A tryptophan in a loop, flanked by glycines and acidic residues nearby, marks this site on a DUF6461 domain-containing protein from an unclassified Streptomyces. The starting design is a 64-residue minibinder with three helices. All structures and binding effects described here come from computer prediction, not from experiments at the bench.

Target: MDVQFIYREFGMAAFTLAPTTPEDLLHHLGVAQAAAVSNILSDLHDEEAGFLAARAVSPDWSIAIETNGETGWIGCTSHLMQALSERCGTVYSTCFTDEDARLLIARDGGILFGLDIHTGNRWGHSDDEAIDEQLAQVGFHLGSLRAMDPRLKDMRTIDRTDVAFAAVSGHTLNSCLGVTGWIGGVAQR

Starting binder: SRRRRFLERKVRYYERALSVAEEVIRSGPPTEELERFFGPNFTEEDAARVRAFLERARARLAAL

Co-folded model of the target and the binder:
Amino acid sequence: MDVQFIYREFGMAAFTLAPTTPEDLLHHLGVAQAAAVSNILSDLHDEEAGFLAARAVSPDWSIAIETNGETGWIGCTSHLMQALSERCGTVYSTCFTDEDARLLIARDGGILFGLDIHTGNRWGHSDDEAIDEQLAQVGFHLGSLRAMDPRLKDMRTIDRTDVAFAAVSGHTLNSCLGVTGWIGGVAQR
Amino acid sequence: SRRRRFLERKVRYYERALSVAEEVIRSGPPTEELERFFGPNFTEEDAARVRAFLERARARLAAL
């Protein structure tokens, strides 16, 4: 399973990357009882809103995925990201459709940085210069009339999203995705 | 078909997002559900964008 497959099958998704375990990540996103996922593709096709799955990316990092946005993107909710970041460190999230996308970063209980990937509009209460420089190195020129390089503008929304996500987090979405090691459940809200 | 499922999912997503946005515009205050769709710093401009996306998705679905 990779980001191209997710885009082709669902057309939308949200991802939350946090420096904690898959169990802890899902718990803080509202999944009271996570269970092993034997077939991640079948479970992502579940029509039940609020299903999340998570896996370990490395010893220290985990990613959660959502593909049913009917109740919005739980992992991209500012209050949940802030609470999670208070407990475990810097939390990254992104969500997209084929038409728009956004990126959020939370740290120490606050929203450090937010970006509308389509428009280049940003917000947050951080030292924005370090993040702005990371994004500029890959072609996002925040605060200029020409918000992004032409090659980024010609990309599909998901590819542009992954460029931004990797630039700030150090992880590509593809490096986080696989077919094994998933746990999942429905979040209570 | 896969294209129909894609467009139906998109319509449902934007319908709910717009419904949540319109309720908050009408009667505030911002809610957790609003942030699940729009993140922080929601404005009426965001609702207008979603309405446009929804109209396009509905038109594409109707053309199948």

Each variant is made from the incumbent, the best design so far, and is compared with it. Edits are always to the binder.

Q: What happens with R to W at position 36, in helix 2, and N to I at position 41, in the following loop?

A: The variant ranks far worse. Binder R36 lies along target G72, W73, I74 and T77 and hydrogen-bonds to T71 and R102. Tryptophan keeps the backbone bond to W73 and touches T77 and R189, but loses the rest, while binder I41 still meets target W123. The bulky ring may fit this loop poorly, though the two edits cannot be separated.

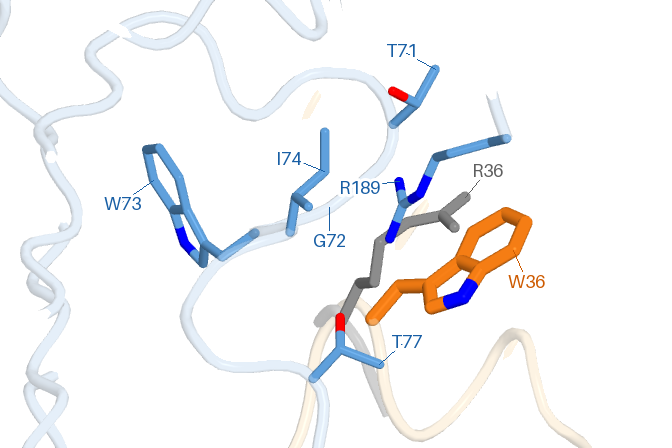
R to W at position 36 near target T71, W73 and T77, with the old side chain gray, the new one orange and target residues blue. Throughout, dashed lines are the polar contacts of just the one model drawn; the discussion ignores those that don't recur across predictions.

Q: How about F to R at position 37, in helix 2?

A: This is a large predicted loss, with no reliable placement of the binder. Its F37 rests against target T71 and G72. Glycine leaves backbone exposed for a flat ring to cover, a job that a flexible, charged arginine probably does badly.

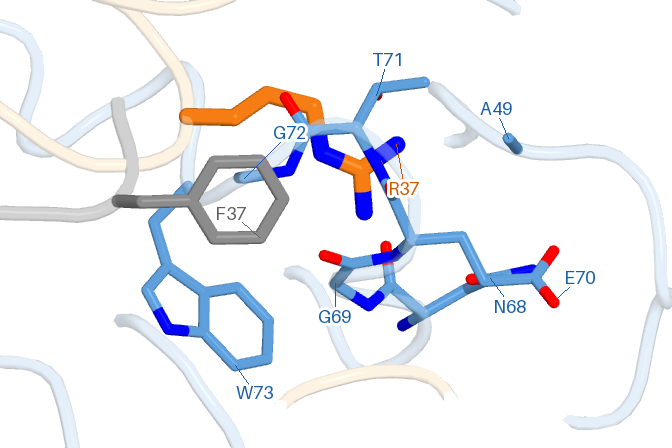
F to R at position 37, overlaid on the earlier pose, near target T71, G72 and W73.

Q: What does F to L at position 38, also in helix 2, do?

A: It underperforms badly in silico. Binder F38 only grazes target R102, yet with leucine the binder docks differently, and the backbone hydrogen bond at this position goes to target Q4. The ring may support the binder's own shape.

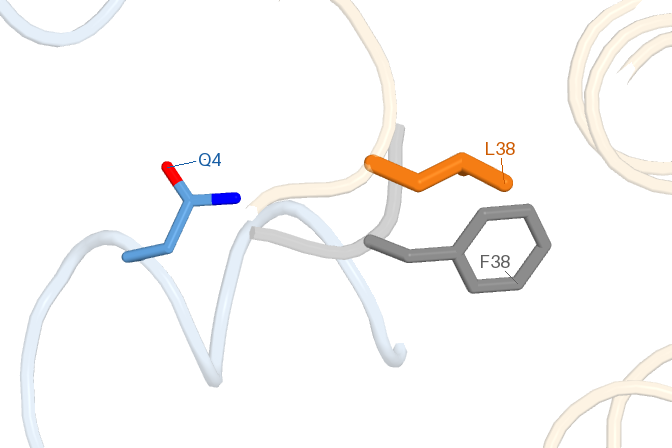
F to L at position 38 near target Q4, with the old binder overlaid on the new pose.

Q: Consider Y to F at position 14, in helix 1, with E to S at position 33, in helix 2. How do they fare?

A: The pair ranks far worse, and the binding mode becomes uncertain. Phenylalanine lacks the hydroxyl with which binder Y14 can hydrogen-bond to target T97, whereas binder E33 only brushes target T71. The missing hydroxyl is a plausible cause, but neither edit is tested alone.

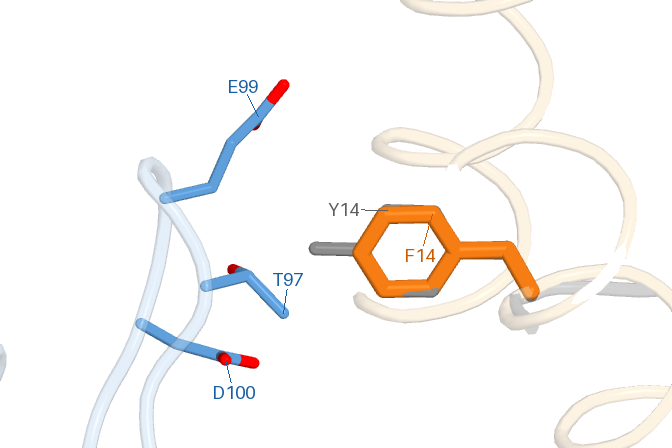
Y to F at position 14, overlaid on the earlier pose, near target T97, E99 and D100.

Q: What follows from F to Y at position 6, in helix 1, and E to F at position 33?

A: A large predicted loss follows. Binder Y6 stays against target F10 and G11 and hydrogen-bonds to D98, which the phenylalanine merely touched. Binder F33 finds no lasting partner. The pose shifts, and binder R9 loses its bond to the backbone of target T67, so one new hydrogen bond is no guide to the whole interface.

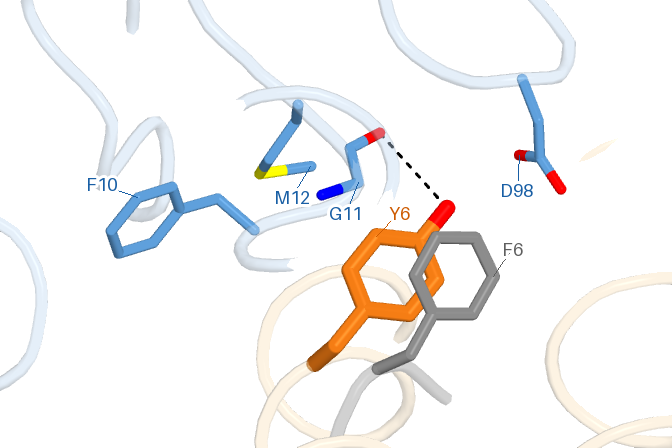
F to Y at position 6 near target F10, G11 and D98.

Q: And F to A at position 37 with P to A at position 40, in the loop after helix 2?

A: The variant ranks far worse and has no dependable docking position. The edits remove the ring covering target T71 and G72 and the proline touching target L104 and W123. Alanine probably covers too little of either surface.

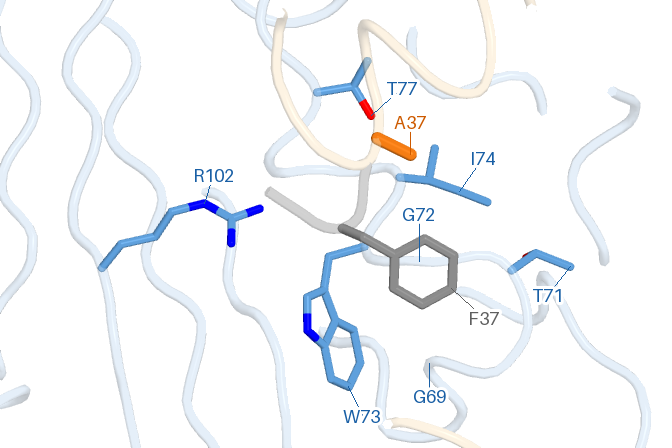
F to A at position 37, overlaid on the earlier pose, near target T71, G72 and R102.

Q: What is the effect of E to K at position 35, in helix 2?

A: It underperforms by a wide margin in silico, and the prediction cannot settle on a pose. Binder E35 lies at the fringe of target T77, S78, H79 and R102. Its contacts are light, but reversing the charge near that arginine may introduce repulsion.

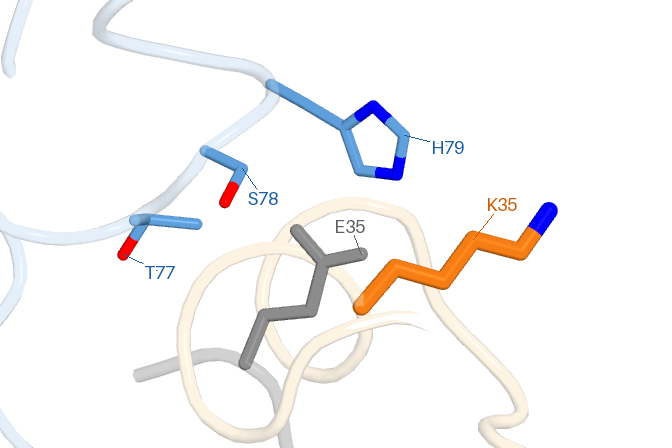
E to K at position 35, overlaid on the earlier pose, near target T77, S78 and H79.

Q: Where does A to E at position 48, in helix 3, lead?

A: It brings a predicted gain, and the variant becomes the incumbent. Neither side chain makes lasting contact with the target. Elsewhere, binder K10 loses its salt bridge to target E99, and binder E32 leaves target T77. These contacts do not explain the gain. E48 is carried forward.

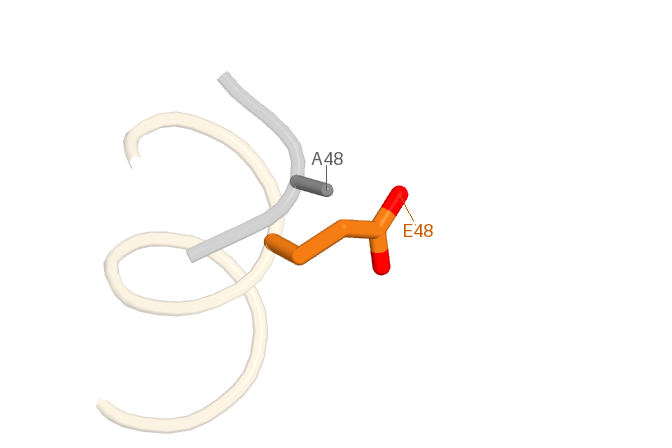
A to E at position 48, with no target residue close enough to draw.

Q: What comes of F to A at position 37 combined with F to R at position 38?

A: The result ranks far worse, without a trustworthy pose. The binder loses both the ring lying against target E70, T71 and G72 and its neighbor near target R102. Earlier edits at each position also fared badly, so either loss could be enough.

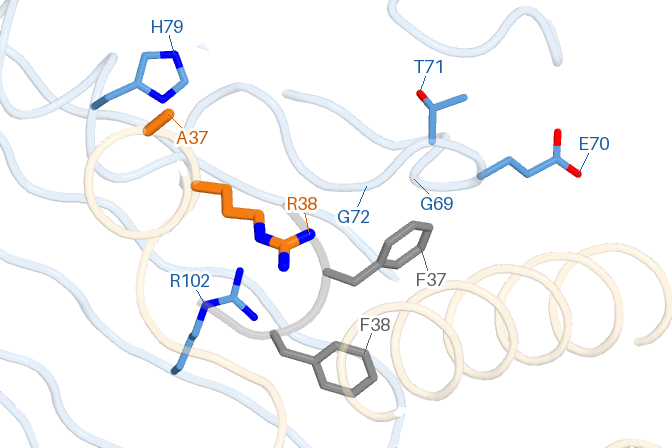
F to A at position 37 and F to R at position 38, overlaid on the earlier pose, near target T71, G72 and R102.

Q: How does R to E at position 9, in helix 1, do alongside F to L at position 38?

A: The predicted loss is large. Binder R9 touches target M12 and bonds to the backbone of T67. In the variant's different pose, binder E9 bonds to target T97 and the backbone of D98 and E99, close to E99's like charge, while binder L38 reaches target Q4 and R8. Leucine alone already changes the pose, so the charge reversal's share is unclear.

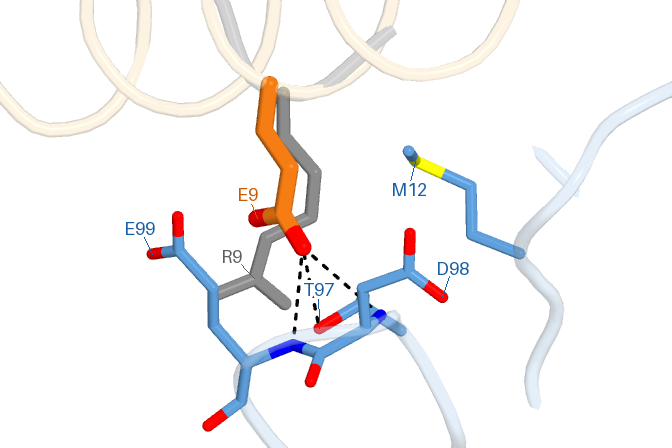
R to E at position 9 near target T97, D98 and E99, with the old binder overlaid on the new pose.

Q: What about R to A at position 5 and Y to K at position 13, both in helix 1?

A: Together they underperform heavily in silico. Alanine gives up only a faint contact with target H45. Binder Y13 nestles among target M12, G69, W73 and T97 and hydrogen-bonds to W73. Lysine loses that bond and the T97 contact, which suggests that the spot suits a ring with a polar tip, although the edit is not isolated.

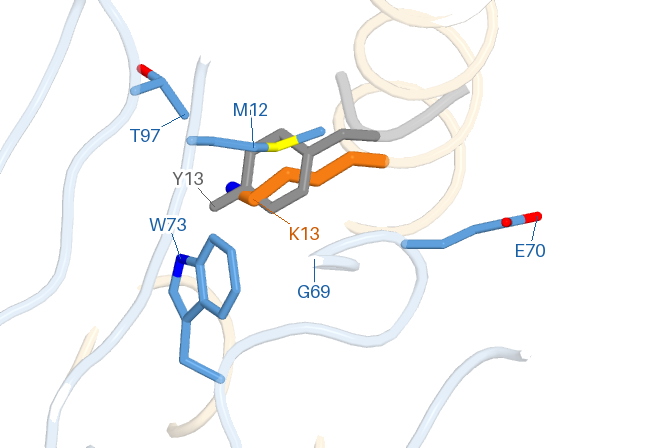
Y to K at position 13 near target M12, G69, W73 and T97.

Q: How does R to S at position 36 compare?

A: It ranks worse. Serine keeps the hydrogen bonds to target T71, W73 and R102 but cannot reach I74 or T77. The loss comes despite removing a like charge near target R189. With the tryptophan result, this suggests that a long, slender side chain fits best.

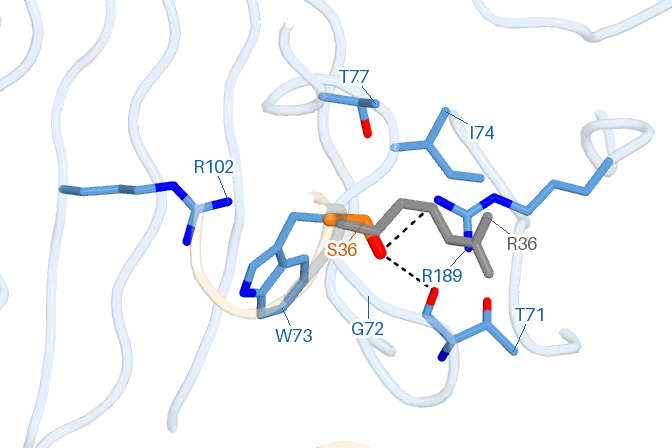
R to S at position 36 near target T71, W73, I74 and T77.

Q: What happens when F to Y at position 6 is paired with F to N at position 53, in helix 3?

A: The variant outperforms the incumbent in silico and replaces it. Binder Y6 adds target E9 to its contacts with F10 and G11. Binder F53 lay against target E99 and D100, while N53 only skims D98 and E99. Binder R9 and E32 gain hydrogen bonds to target H45 and H79, respectively.

Taking a greasy ring away from acidic residues may help, but Y6 has now appeared in both a gain and a loss, and neither edit can take sole credit. Both are carried forward.

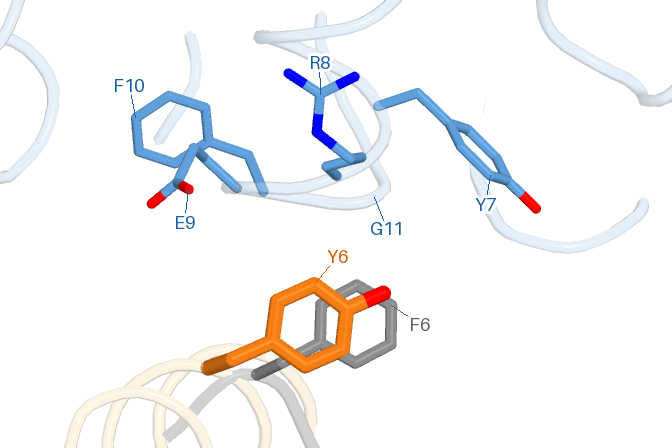
F to Y at position 6 near target E9, F10 and G11.

Q: What does F to R at position 38 do by itself?

A: It ranks far worse. Binder R38 forms a salt bridge with target D100, but binder Y6 loses target E9, and binder R9 loses target F10 and H45. As with leucine, the effects spread beyond the edit, consistent with F38 holding the binder in shape.

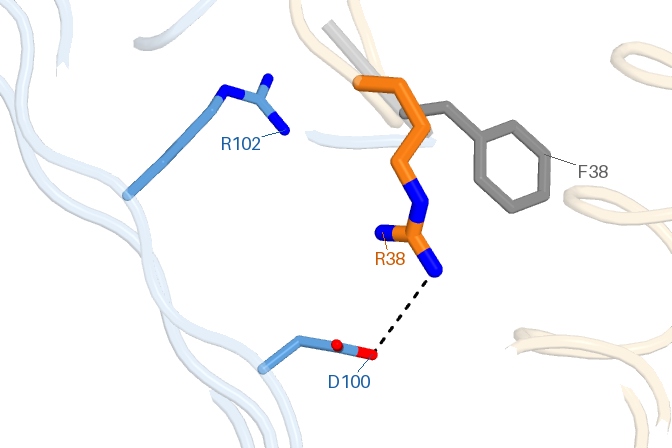
F to R at position 38 near target D100 and R102.

Q: How do R to S at position 2, in helix 1, and R to Q at position 49, in helix 3, turn out?

A: They give a predicted loss. Binder R2 and R49 form salt bridges with target E9 and D100, respectively. Serine loses contact, and glutamine only just reaches D100. Charge pairing with this acidic surface probably helps, though the contribution of each bridge is unknown.

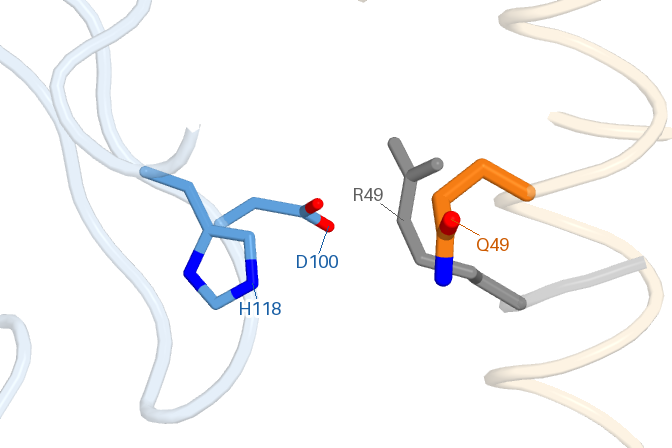
R to Q at position 49 near target D100 and H118.

The best design overall carries F to Y at position 6, A to E at position 48 and F to N at position 53. It ranks far better than the start, and its interface is predicted with confidence.

Final binder: SRRRRYLERKVRYYERALSVAEEVIRSGPPTEELERFFGPNFTEEDAERVRANLERARARLAAL

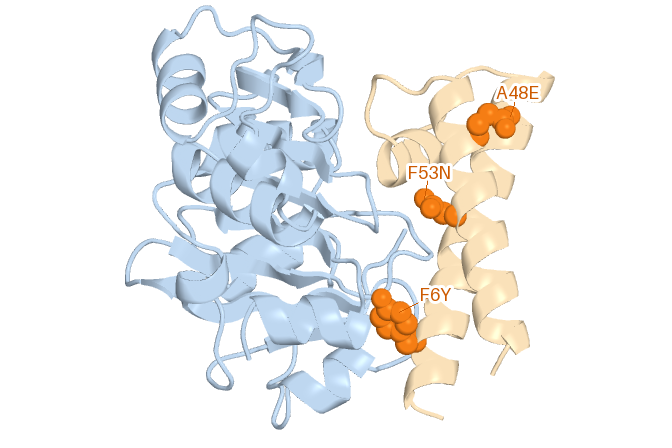
The whole final complex, with the target pale blue, the binder pale orange and side chains that differ from the start as orange spheres.

The predictions favor a binder that embraces the target loop from G69 to T77. That calls for a long arginine at binder position 36, a phenylalanine at 37 over target T71 and G72 and, less certainly, a tyrosine at 13 bonding to target W73. They also favor keeping binder F38 and E35, whose edits cost far more than their light starting contacts suggest.

Around this center, the favored design pairs binder R2, K10, R12 and R49 with target E9, D98, E70 and D100, respectively. Binder Y6 covers target F10 and G11, and binder Y14 offers a hydroxyl to target D98, with polar side chains at binder positions 48 and 53. The predictions disfavor lysine at position 35, a short or very bulky residue at 36, and trading away the ring at 37 or 38, even for a new salt bridge.